# Reading a nanobody interface on a DUF484 protein

The starting design is a nanobody modelled against a DUF484 family protein from Betaproteobacteria. All structures and outcomes here are computed, and none has been checked by experiment.

Target: MDAKAVAEYLKQHPKFFEDYADVLAEIFVPHPHGGHAIPIAERQILTLRERNADLEGRLRELIANGRDNDAIGEKLHRSTLALFASPDLETTLAVLDHSLKEDFGVPDVAARLWGRVPERSYLPQLAATSSELREWADALAAPACGAEAPFESREWFDNGESLRSFAFLPLRTSHTFGVLALASGDPERYRAGIGTVYLVRLAELASMATARYLPPG

Starting nanobody: QVQLVESGGGLVQAGGSLRLSCAVSGRLSSMTPLGWFRQAPGKEREFVATILWSGKDKLYADSVKGRFTISRDTAKNMVFLQMNSLKIEDTALYYCAVRSIQITGGGIPTIINEYWGQGTQVTVSS

Numbering is sequential along each chain, not an antibody scheme. The nanobody's CDR3 lies along a helical face of the target that includes T91, V95 and H98, with its R99 pairing with target D88 and E90. CDR2 and framework residues F37 and F47 gather around the target's Y122–P124 stretch. Replacements are always in the nanobody, and each design is compared with the parent sequence, the best so far.

## 1. L52F and G55T

Problem: What do L52F and G55T do together in CDR2?

Solution: The design ranks worse and is dropped. In the parent sequence, L52 rests on target P124 and G55 grazes target D158. With both enlarged, no reliable pose emerges, so neither can be singled out.

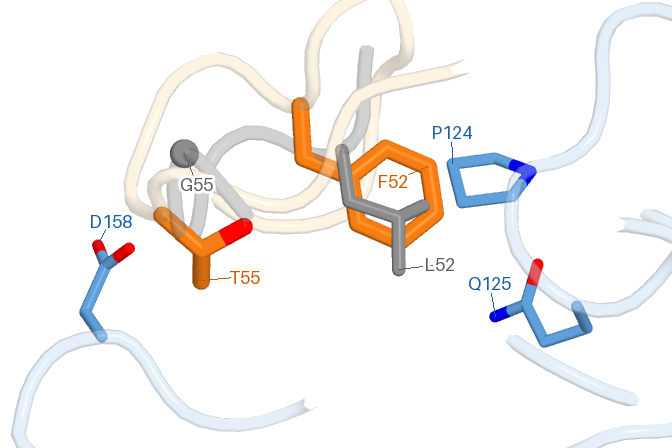
L52F and G55T near target P124, Q125 and D158, with old side chains gray, new ones orange and target residues blue. Each close-up shows one of several predicted models, with close polar atoms joined by dashes; some don't hold up in repeat predictions, and the text doesn't count them.

## 2. S30G, L59Y and I101L

Problem: How do S30G, L59Y and I101L fare, one in each CDR?

Solution: A weaker binder is expected, and the parent sequence stays. S30 originally brushes target K101, L59 lies against target Y122 and L123, and I101 meets target T91. The new complex is too uncertain to show which replacement matters.

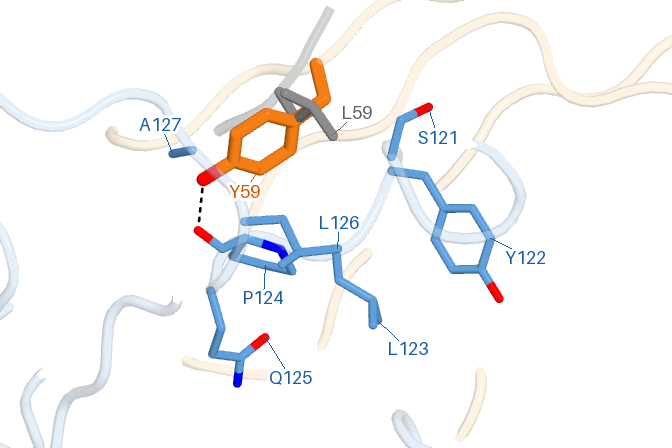
L59Y beside target Y122, L123 and P124.

## 3. D57S

Problem: What happens when D57S removes a charge from CDR2?

Solution: It is predicted to be beneficial and is carried forward. D57 forms a salt bridge with target R112 and leans on P124, whereas serine only skims those two and W156. Contacts alone do not explain the gain; perhaps stripping water from the carboxylate costs more than the bridge repays.

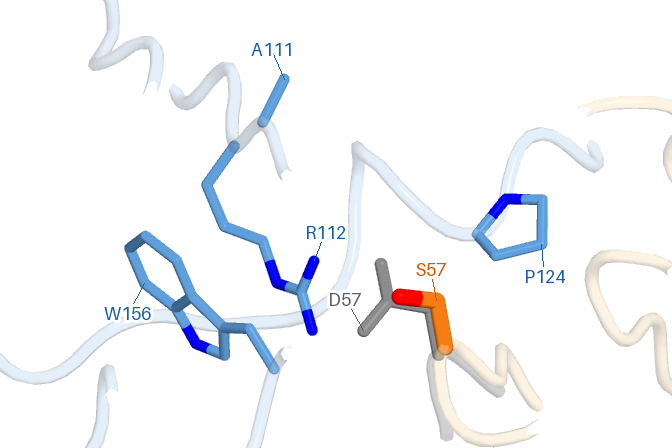
D57S near target R112, P124 and W156.

## 4. L59I

Problem: How does CDR2 respond to L59I, a swap between isomers?

Solution: The design ranks far worse and is discarded. L59 nestles against target Y122, L123 and A127, but with isoleucine the nanobody cannot be placed reliably. Isoleucine branches closer to the backbone, which suggests that shape matters here beyond hydrophobicity.

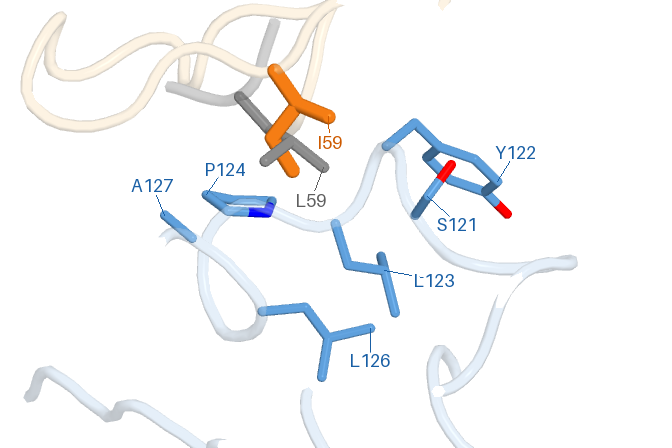
L59I beside target Y122, L123 and A127.

## 5. I103V

Problem: What follows from shortening a CDR3 side chain with I103V?

Solution: The replacement is predicted to be deleterious, so isoleucine stays. I103 spans target V95 and H98, while valine reaches only H98. The missing carbon probably costs useful nonpolar contact along the helix.

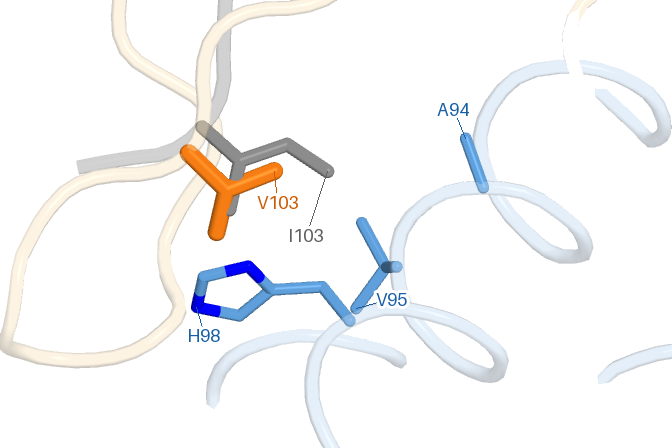
I103V against target V95 and H98.

## 6. G55S

Problem: What does G55S do in CDR2?

Solution: It ranks better and joins the parent sequence. Glycine grazes target D158, and serine also brushes W156. Such light contact explains little, though serine may steady the loop while adding little bulk.

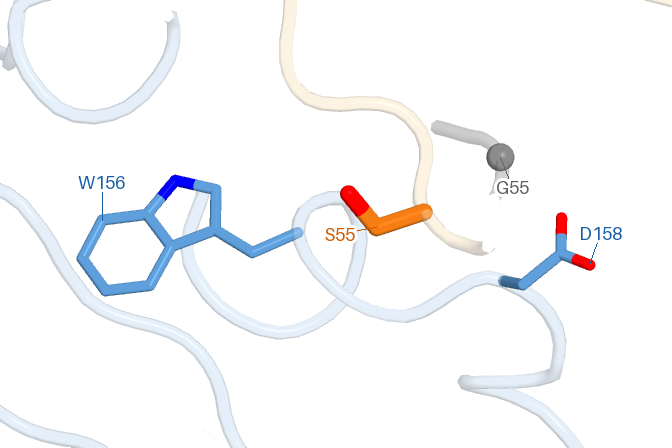
G55S near target W156 and D158.

## 7. L28T, P33I and T104E

Problem: What comes of L28T and P33I in CDR1, with T104E in CDR3?

Solution: A stronger binder is expected, and all three are kept. Positions 28 and 104 have no lasting target contact before or after. I33 retains proline's contacts with target E90 and P124 but loses L123. Elsewhere, I108 gains target A85, while S30 and M31 release target D97. No replacement can take the credit alone.

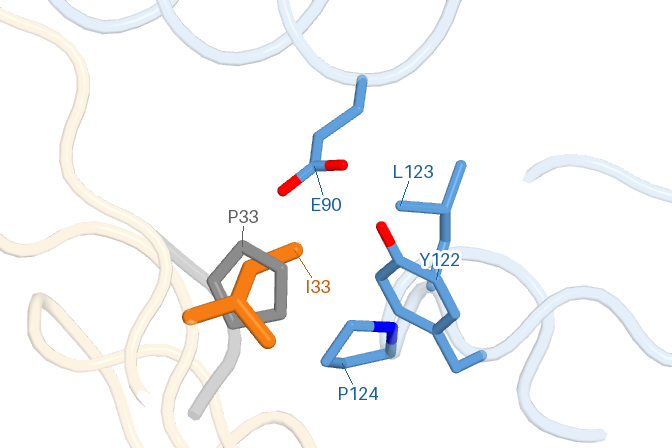
P33I near target E90, L123 and P124.

## 8. L52S

Problem: What happens when L52S makes this CDR2 position small and polar?

Solution: It is predicted to be neutral and is not adopted. Serine keeps leucine's contact with target P124 but gives up Q125. New hydrogen bonds link S54 to target K101 and the K56 backbone to target W156, while L59, R99 and I101 lose contacts. These shifts plausibly cancel.

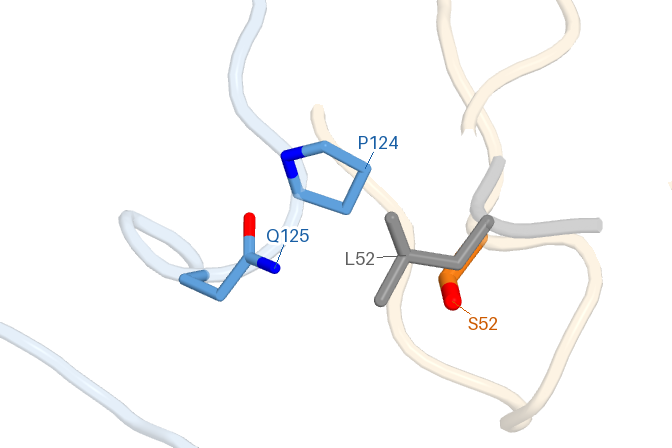
L52S beside target P124 and Q125.

## 9. T32S and E114D

Problem: How do two conservative replacements, T32S in CDR1 and E114D in CDR3, combine?

Solution: They rank worse and are set aside. T32 only skims target E90 and A94, whereas serine hydrogen-bonds to E90. Neither residue at 114 engages the target steadily. However, I108 and P109 lose target A85, and P109 also loses T91, which may outweigh the new bond.

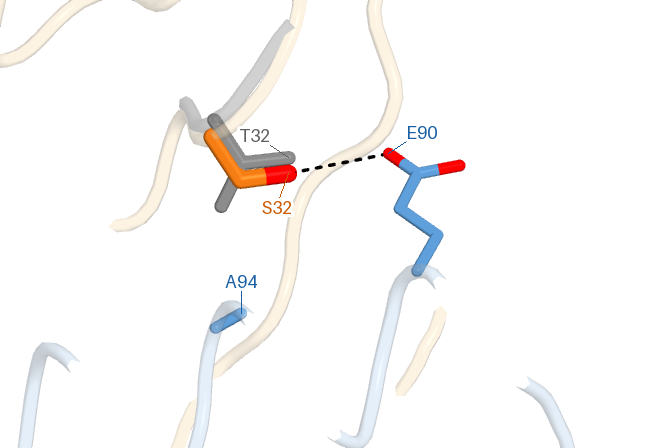
T32S near target E90 and A94.

## 10. S57D, I108Y and P109V

Problem: What does restoring aspartate with S57D do alongside I108Y and P109V in CDR3?

Solution: The combination is predicted to be deleterious and is dropped. The hydrogen bond S57 now makes with target R112 becomes a salt bridge. Position 108 moves from target A82 and A85 to L81, and V109 loses proline's hold on target A85, T91 and V95. Both the returning charge and the lost packing could contribute.

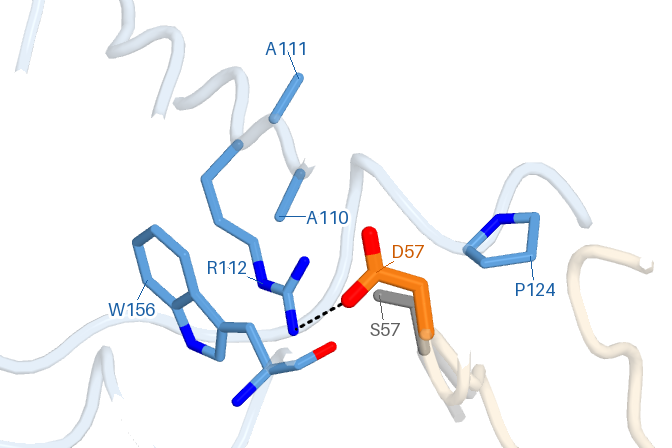
S57D near target R112, P124 and W156.

## 11. I108Y

Problem: What does I108Y do alone?

Solution: It ranks about the same, and isoleucine remains. Tyrosine keeps target A85 and exchanges A82 for L81. R99 trades its salt bridge with target D88 for a hydrogen bond to Y122. This tolerance suggests that the previous design suffers mainly from S57D, P109V or both.

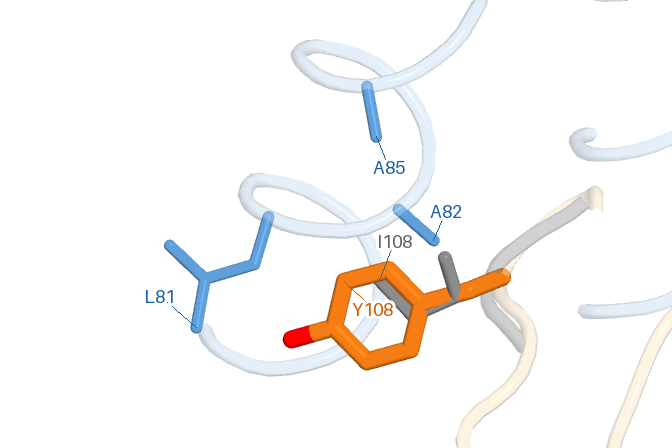
I108Y beside target L81, A82 and A85.

## 12. S55Y

Problem: How does an aromatic ring fare in CDR2 with S55Y?

Solution: The design is expected to be a weaker binder, so serine stays. Both residues make only glancing contact with target W156 and D158, leaving the decline unexplained. The ring may simply be too bulky for this part of the loop.

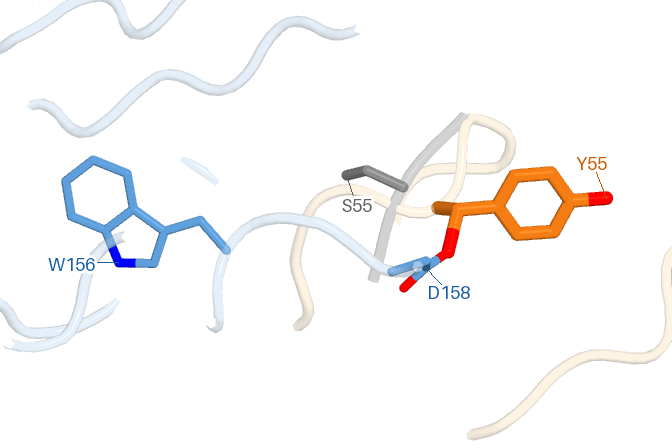
S55Y near target W156 and D158.

## 13. L34A and I108Y

Problem: What happens when L34A in CDR1 accompanies I108Y?

Solution: The ranking hardly moves, and neither is kept. Position 34 has no steady target contact either way, and Y108 holds target A82 but loses A85. R99 gains a hydrogen bond to target Y122 while losing its D88 bridge and E90 packing, and I101 leaves target T91. The interface apparently absorbs this rearrangement.

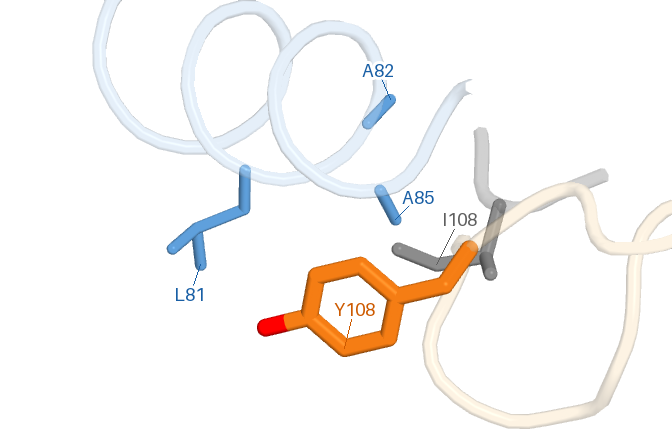
I108Y near target L81, A82 and A85.

## 14. L52Y and K56G

Problem: What do L52Y and K56G do together in CDR2?

Solution: The pair ranks better and enters the parent sequence. Y52 keeps leucine's contacts with target P124 and Q125 and adds D97. K56 lies against target D158, whereas glycine only brushes it and W156. S54 gains a hydrogen bond to target D97 and contact with K101, and I33 reaches target Y122, although R99, I101 and I103 each lose a partner. Glycine may let the loop settle around the larger ring, but their effects are not separated.

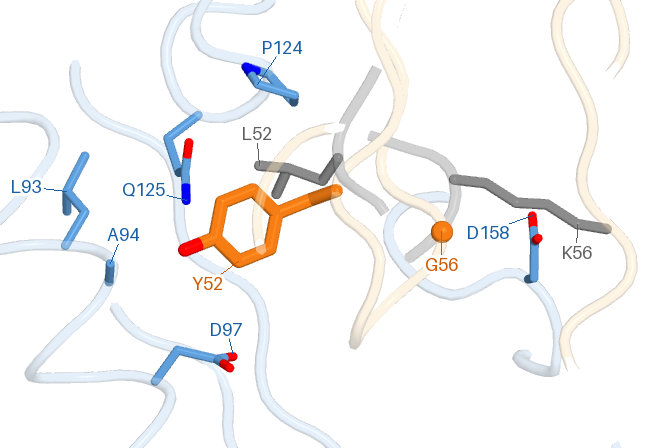
L52Y and K56G near target D97, P124, Q125 and D158.

## 15. T50W

Problem: What does T50W do at the start of CDR2?

Solution: A much weaker binder is expected, and threonine stays. T50 hydrogen-bonds to the backbone of target Y122 and fits against Y122 and P124. Tryptophan yields no trustworthy pose, probably because it lacks the hydroxyl and crowds this spot.

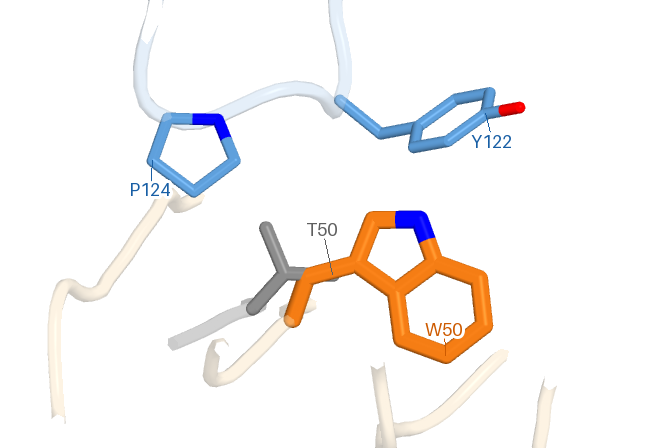
T50W beside target Y122 and P124.

## What this target wants

The best design, from step 14, carries L28T, P33I, L52Y, G55S, K56G, D57S and T104E. It ranks far better than the start, with a confidently predicted interface.

Final nanobody: QVQLVESGGGLVQAGGSLRLSCAVSGRTSSMTILGWFRQAPGKEREFVATIYWSSGSKLYADSVKGRFTISRDTAKNMVFLQMNSLKIEDTALYYCAVRSIQIEGGGIPTIINEYWGQGTQVTVSS

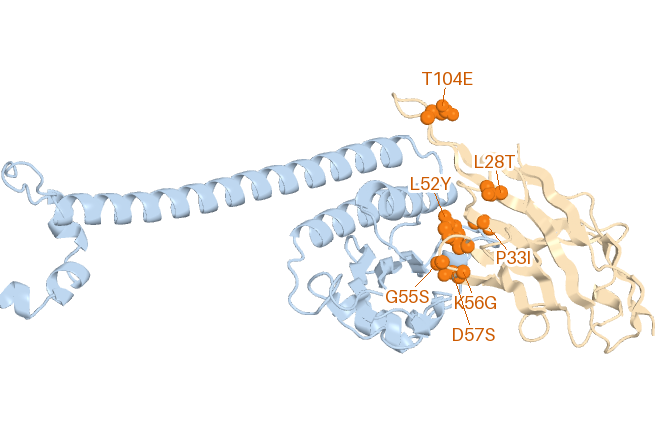
The final complex, with the target pale blue, the nanobody pale orange and side chains that differ from the start as orange spheres.

The predictions favor a close, largely nonpolar fit around target Y122–P124, supplied by the nanobody's I33, F37, F47, T50, Y52 and L59. Position 50 appears to need a small hydroxyl-bearing residue and 59 the shape of leucine. Position 52 tolerates serine, and its tyrosine is favored in combination with G56.

Near target R112, W156 and D158, the predictions favor serines at 55 and 57. In the final model these hydrogen-bond to the target, while the nanobody's K58 and R72 form salt bridges with D158.

Along the target's helical face, the nanobody's R99 pairs with E90, and I101, I103, T110 and I112 cover T91, A94, V95 and H98. Isoleucine is preferred to valine at 103, while 108 tolerates tyrosine.

The predictions argue against tryptophan at 50, tyrosine at 55, isoleucine at 59 and aspartate at 57, even though that aspartate offers a salt bridge.